The binder covers a surface formed mostly by strands of a DUF6504 domain-containing protein from Candidatus Hakubella thermalkaliphila. Aromatic and aliphatic side chains lie there alongside several arginines and glutamates, with loops at the edges. The binder is an antibody Fv, and residues are numbered sequentially along each chain.

Target: MSKLYHEPIEVEFTKDGFRSFRWRGNYYRIQRVCGLWRERHGWWAQEGEVERLHLRVEAHNQGIYDLYRDRTKGRWYLERIWD

Starting design: VH: DVQLQESGPSLVKPSQTLSLTCSVTGDTDEFDIWSWIRKFPGNRLEYMGYVFLSSITFYNPSLKSRISITRDTSKNQYYLDLNSVTTEDTATYYCANDLLDYWGQGTLVTVSA VL: DIVLTQSPATLSVTPGNSVSLSCRASQSVGSNLHWYQQKSHESPRLLIKYASTRHSGIPSRFSGSGSGTDFTLSINSVETEDFGMYFCQQSRNQNYTFGGGTKLEIK

The predicted pose of the binder on its target:
Amino acid sequence: MSKLYHEPIEVEFTKDGFRSFRWRGNYYRIQRVCGLWRERHGWWAQEGEVERLHLRVEAHNQGIYDLYRDRTKGRWYLERIWD
Amino acid sequence: DVQLQESGPSLVKPSQTLSLTCSVTGDTDEFDIWSWIRKFPGNRLEYMGYVFLSSITFYNPSLKSRISITRDTSKNQYYLDLNSVTTEDTATYYCANDLLDYWGQGTLVTVSA
Amino acid sequence: DIVLTQSPATLSVTPGNSVSLSCRASQSVGSNLHWYQQKSHESPRLLIKYASTRHSGIPSRFSGSGSGTDFTLSINSVETEDFGMYFCQQSRNQNYTFGGGTKLEIK
């Protein structure tokens, strides 16, 4: 079961990888990246298609989170939390 | 727009490690994904894998025990290491972005005794 | 692996005529199928992305169609600059695969 969001997050990357993200004041330390994919988005729009870079991550709390980066503005969002 | 250029040896002996460098210039950011592809004699193309943020990689399962793709962000350079090569690894090697819409010019590597 | 089978292997055409190139996938790739041109001593050039979307700068005589497992690249009124190799490539998963290619040559 999962809950769908689409809320901005603050991310921290280091030269060693993806360290953490913050969402609604909570801090989530990343243990591993479980998946990475791109999604075609907005191909129907006048300005043309954009792509989102998606990450599925496991945090320290063993939670699974789907995150994505809006390539146009470079912002990161929480898409989904998995139970 | 980006420009990619492969560099490295054109001749490698069997059992050695093939090492190539991809130099990238132009409009890049830290979230770019960089790929390696090779083209065998006879026009067969094989996707080898990618690197994202110095530590997140994908390797073609046929190459997983022999391949390493790494990155030096300070030099905007990406590296391919292919261990224990045989003559079957003779190919033209390309680097490209993740969408495969920007490619380097390719470099022919011959594996021969 | 998702196997892409291209046909025909070689296609001879007189400039000015139109042609269609086929790519068949061993399992559905949805619309995650892309077409490339490669001329002698050049790198591959993206023509069509996501089955039917022409890449920036590609002439309108190139078009793509299909979804799932059967895909077609069409070239209306072939020009002499169009001769060379054509490849399809799938991105349904991160282990990208390519078709074996179709050589377009002058008749």

Binder residues are labelled heavy or light, and all others belong to the target. At the start, the heavy chain's CDR loops rest against Phe13, Val33, Leu36, Leu53 and Trp76 and form salt bridges with Arg38 and Arg69, while light Tyr50 lies against Arg40. All structures and binding outcomes here come from computation, and none has been measured.

## Variant 1: light S91N

Light S91N leaves computed binding about where it is. Light Ser91, in CDR-L3, has no consistent target contact, and the longer asparagine only grazes Arg38. Heavy Ile33 also picks up a contact with Leu53. The starting sequence remains the working design.

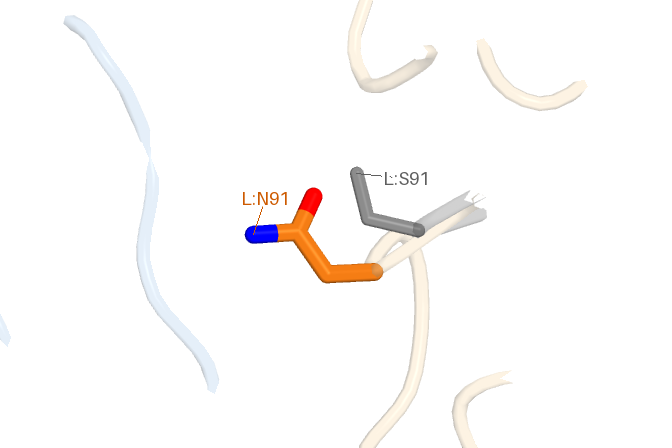
Light S91N, with the old side chain gray and the new one orange; target residues, blue in close-ups, are too distant to appear here. Dashes in these pictures mark polar contacts in a single prediction; the description keeps to bonds found in a majority of the models.

## Variant 2: heavy D98S

With heavy D98S, the predicted effect is neutral. In CDR-H3, heavy Asp98 lies against Arg38 and forms a salt bridge with it, whereas serine just brushes it. A new hydrogen bond from the backbone of heavy Phe31 to Arg38 may compensate. The edit is not kept.

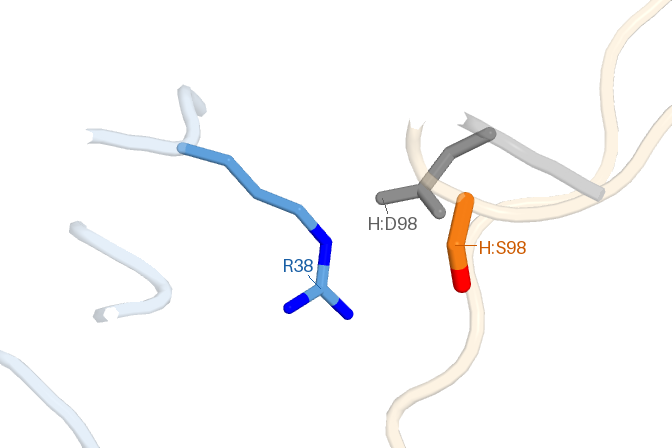
Heavy D98S beside the target's Arg38.

## Variant 3: light Y50K

The modelled interaction gets weaker with light Y50K. The CDR-L2 tyrosine rests against Arg40, and with lysine the binder cannot be placed reliably. Trading a flat ring for a positive charge beside an arginine is a plausible cause. Tyrosine stays.

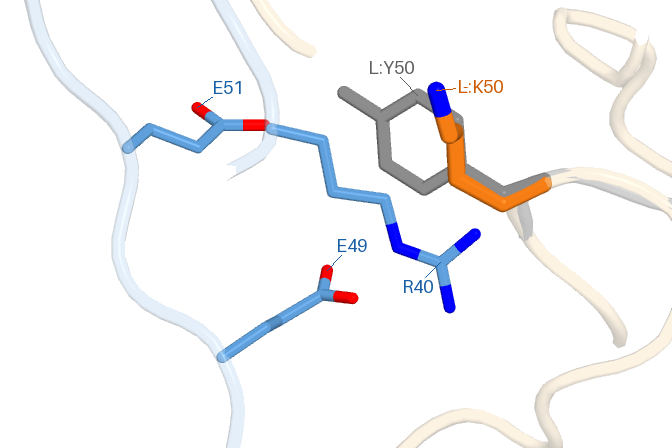
Light Y50K laid onto the earlier pose, near Arg40, Glu49 and Glu51.

## Variant 4: light Y50R

Computed binding goes down with light Y50R. The pose is again uncertain, so no new contacts can be described. Arginine has a flat end that can stack, but it shares lysine's charge, which suggests that a cation is a poor replacement for the ring against Arg40. The edit is dropped.

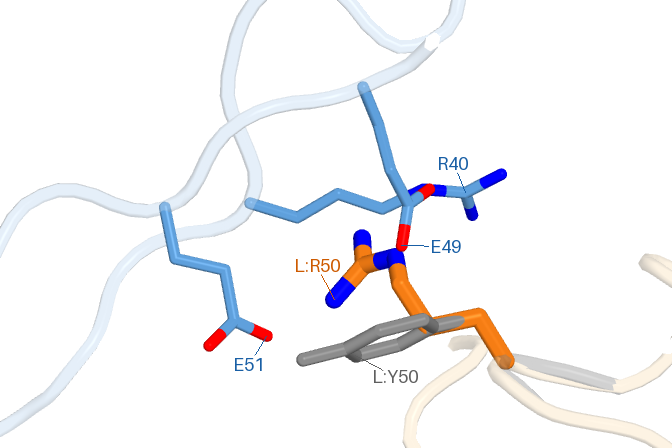
Light Y50R laid onto the earlier pose, with Arg40, Glu49 and Glu51.

## Variant 5: heavy I33F

Heavy I33F makes no clear difference to the modelled interaction. The CDR-H1 isoleucine contacts Leu36, and the larger phenylalanine reaches Leu53 as well. Arg38 gains a salt bridge from heavy Asp32 and a hydrogen bond from the heavy Phe31 backbone, and heavy Leu53 meets Gly17. These additions bring no predicted advantage, so isoleucine stays.

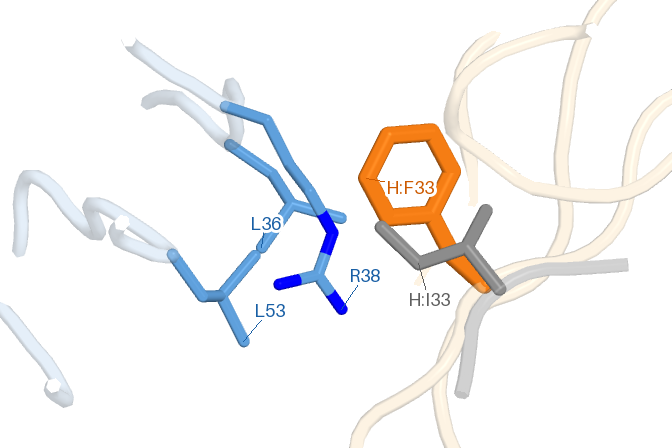
Heavy I33F with Leu36, Arg38 and Leu53 of the target.

## Variant 6: light N93I

The predicted effect of light N93I is strongly positive. Neither asparagine nor isoleucine at this CDR-L3 position holds a lasting contact with the target, but the pose shifts. Heavy Ser55 gains a hydrogen bond to the Gly17 backbone, light Asn32 gains one to the Arg38 backbone, and light Tyr50 meets Glu39. Heavy Asp98 loses its packing against Arg38.

The effect appears indirect, perhaps through the shape of the loop, and the contacts do not show how it arises. This variant becomes the working design.

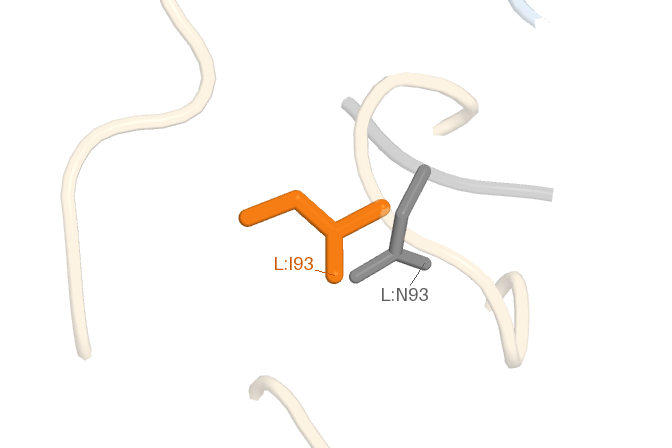
Light N93I, with the old binder laid onto the new pose and no target residue near enough to draw.

## Variant 7: heavy Y50W

Computed binding goes down sharply with heavy Y50W. Both tyrosine and tryptophan contact Leu36 from CDR-H2, but the pose moves. The new contacts just gained by heavy Ser55, light Asn32 and light Tyr50 disappear. Heavy Asp98 settles back against Arg38, and light Lys49 comes close to the like-charged Arg40. The larger ring may be too bulky for the previous fit, and it is not kept.

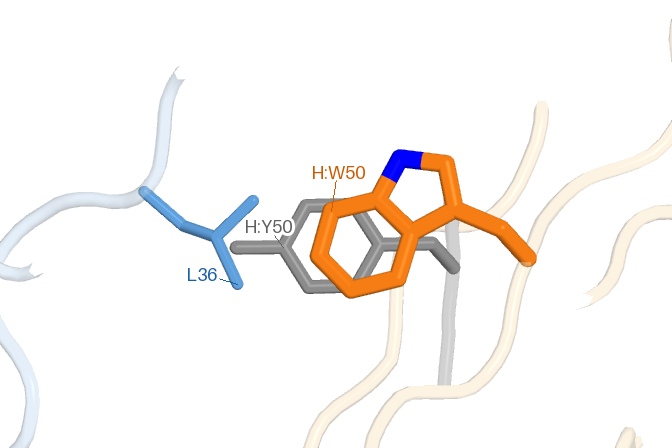
Heavy Y50W next to Leu36.

## Variant 8: light R92L

Light R92L makes the modelled interaction much weaker. The CDR-L3 arginine lies against Trp37, which leucine hardly reaches, and light Asn32 loses its hydrogen bond to the Arg38 backbone. Arginine's length and charged, flat tip probably suit the tryptophan ring better than a short hydrocarbon does. Arginine is retained.

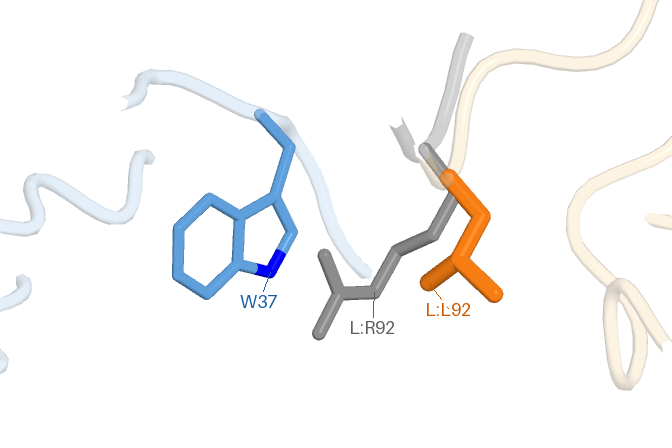
Light R92L beside Trp37.

## Variant 9: heavy Y50I

With heavy Y50I, computed binding goes up. Isoleucine keeps the tyrosine's contact with Leu36, while nearby hydrophobic contacts grow: heavy Ile33 meets Leu53, heavy Phe52 meets Phe13, and heavy Phe58 meets Val33. Light Tyr50 loses its packing with Glu39, as does light Arg92 with Trp37.

Taken with the tryptophan result, this suggests that a smaller side chain lets its neighbours settle closer to the target. The edit joins light N93I in the working design.

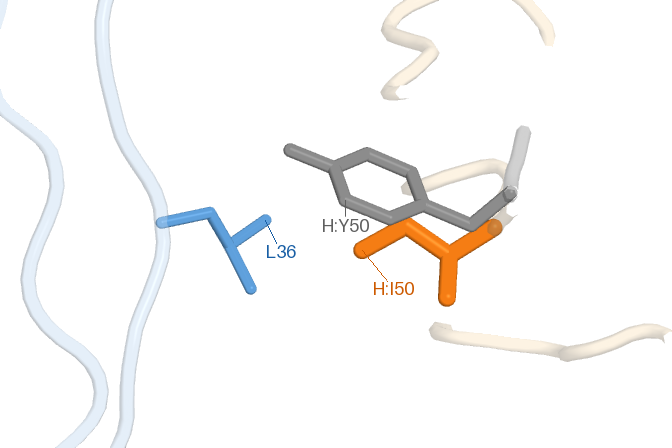
Heavy Y50I next to Leu36.

## Variant 10: heavy E30R

The modelled interaction holds steady with heavy E30R. This CDR-H1 residue hydrogen-bonds to Thr72 through its backbone both before and after, which may be why reversing its charge matters so little. Heavy Asp32 also comes to rest against Thr72. The working design keeps glutamate.

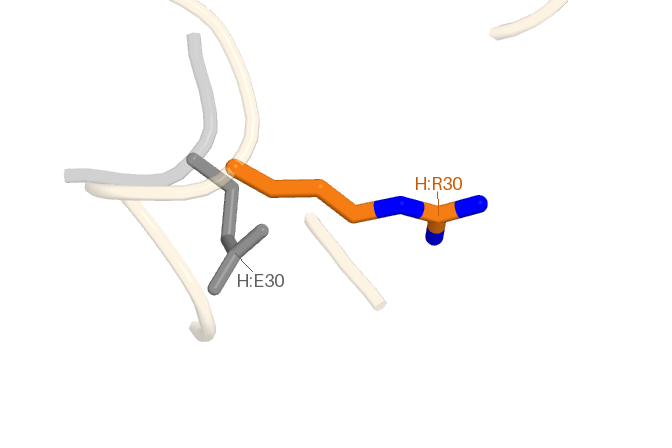
Heavy E30R, with no target residue close enough to show.

## Variant 11: heavy F52G

For heavy F52G, the predicted effect is strongly negative. The CDR-H2 phenylalanine sits among Phe13, Leu36, Leu53, Leu55 and Trp76, and with glycine no dependable pose emerges. Removing the ring probably leaves this hydrophobic cluster unfilled, and glycine may also loosen the loop. The edit is dropped.

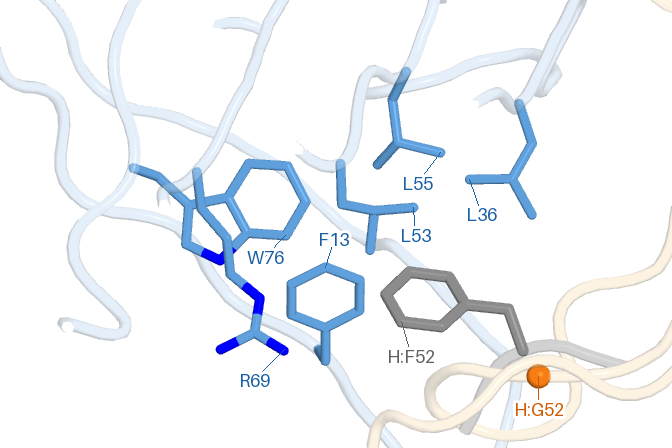
Heavy F52G amid Phe13, Leu36, Leu53, Leu55, Arg69 and Trp76.

## Variant 12: light R92V

Light R92V sends computed binding down. In the present working design, light Arg92 only skims Trp37, and valine has no regular target contact. So faint a contact does not fully explain the result, but as with leucine, a shorter uncharged side chain seems a poor substitute. Arginine stays.

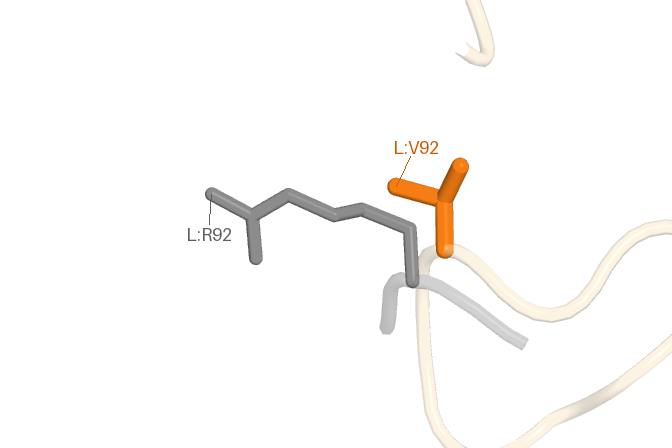
Light R92V, with no target residue within drawing range.

## Variant 13: heavy S54V

The predicted effect of heavy S54V is negligible. The CDR-H2 serine lightly touches Thr14 and Lys15, and valine brushes only Lys15. This loop edge seems to offer little for a hydrophobic group to bury against. The working design is unchanged.

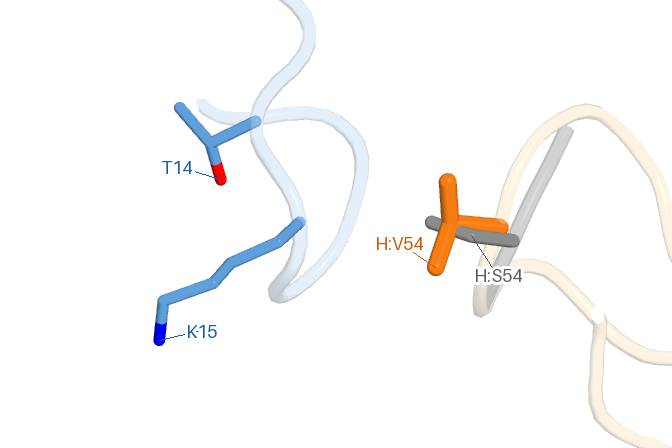
Heavy S54V near Thr14 and Lys15.

## Variant 14: light S91N

Light S91N, now on a design carrying light N93I + heavy Y50I, makes the modelled interaction stronger. Serine grazes Trp37, and asparagine grazes both Trp37 and Arg38. Next door, light Arg92 regains its packing against Trp37 and forms a salt bridge with Glu39, while heavy Ile50 loses its contact with Leu36.

Asparagine may help by positioning that arginine. The same edit is neutral in variant 1, so its value appears to depend on the surrounding sequence and pose. It enters the working design.

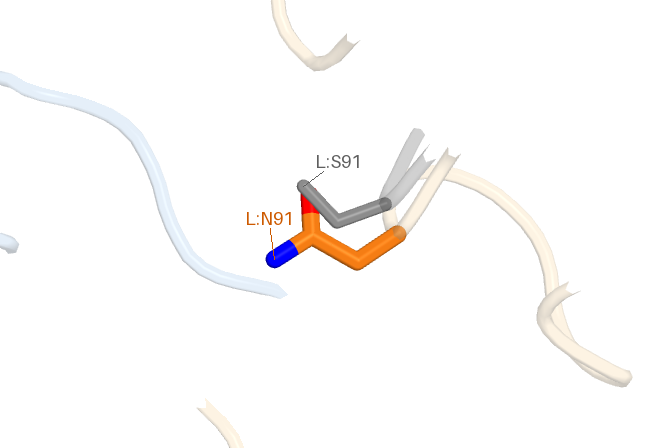
Light S91N in the updated design, with no target residue close enough to draw.

## Variant 15: heavy F58N

The modelled interaction gets far weaker with heavy F58N. The CDR-H2 phenylalanine spreads across Val33, Cys34, Gly35 and Leu36, whereas asparagine makes no lasting contact. Heavy Ile50 returns to Leu36, but light Tyr50 loses a hydrogen bond to Glu51 and light Arg92 loses its packing with Trp37. A small polar group probably cannot cover this nonpolar stretch of strand. The edit is not kept.

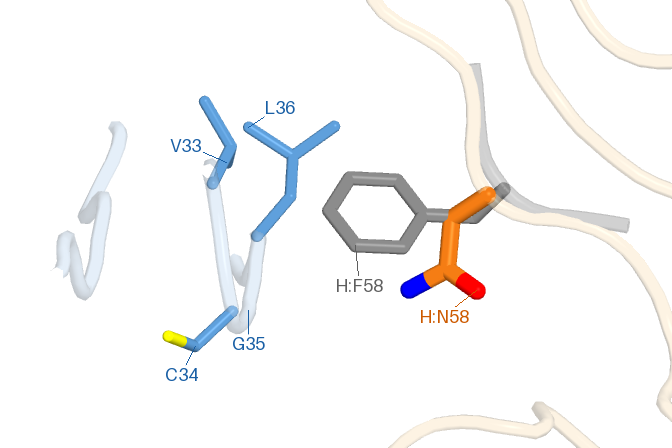
Heavy F58N over Val33, Cys34, Gly35 and Leu36.

## The resulting design

The best design overall is variant 14, carrying heavy Y50I + light S91N + light N93I. Its computed binding is far above that of the start, and its interface is predicted with confidence.

Final design: VH: DVQLQESGPSLVKPSQTLSLTCSVTGDTDEFDIWSWIRKFPGNRLEYMGIVFLSSITFYNPSLKSRISITRDTSKNQYYLDLNSVTTEDTATYYCANDLLDYWGQGTLVTVSA VL: DIVLTQSPATLSVTPGNSVSLSCRASQSVGSNLHWYQQKSHESPRLLIKYASTRHSGIPSRFSGSGSGTDFTLSINSVETEDFGMYFCQQNRIQNYTFGGGTKLEIK

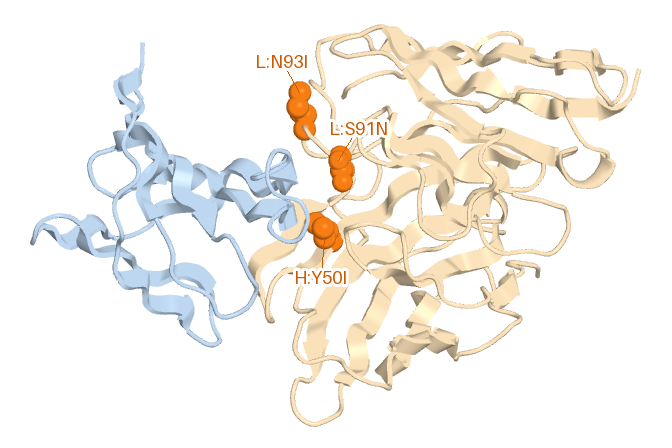
The final complex, with the target pale blue, the binder pale orange and side chains that differ from the start as orange spheres.

## What this target wants

The predictions favor aromatic cover for the target's hydrophobic surface: heavy Phe52 in the cluster around Phe13, Leu36 and Trp76, and heavy Phe58 along the strand from Val33 to Leu36. Heavy Ile33, Leu53 and Ile56 add nonpolar contacts around them. At heavy position 50, isoleucine is preferred to tyrosine, and tryptophan is best avoided.

On the charged side, they favor light Tyr50 against Arg40 and Glu51, and light Arg92 reaching Trp37 and Glu39. Light Ile93 appears to help indirectly, as does light Asn91 once the other retained edits are present. Hydrogen bonds to the target's backbone from heavy Ser54 and Ser55 and light Asn32 and Tyr96 accompany this pose, although none is shown to be essential. Heavy positions 30, 33, 54 and 98 each tolerate the one substitution tried.

The predictions argue against removing the rings at heavy 52 or 58, placing a positive charge at light 50, or replacing light Arg92 with a short hydrophobic side chain.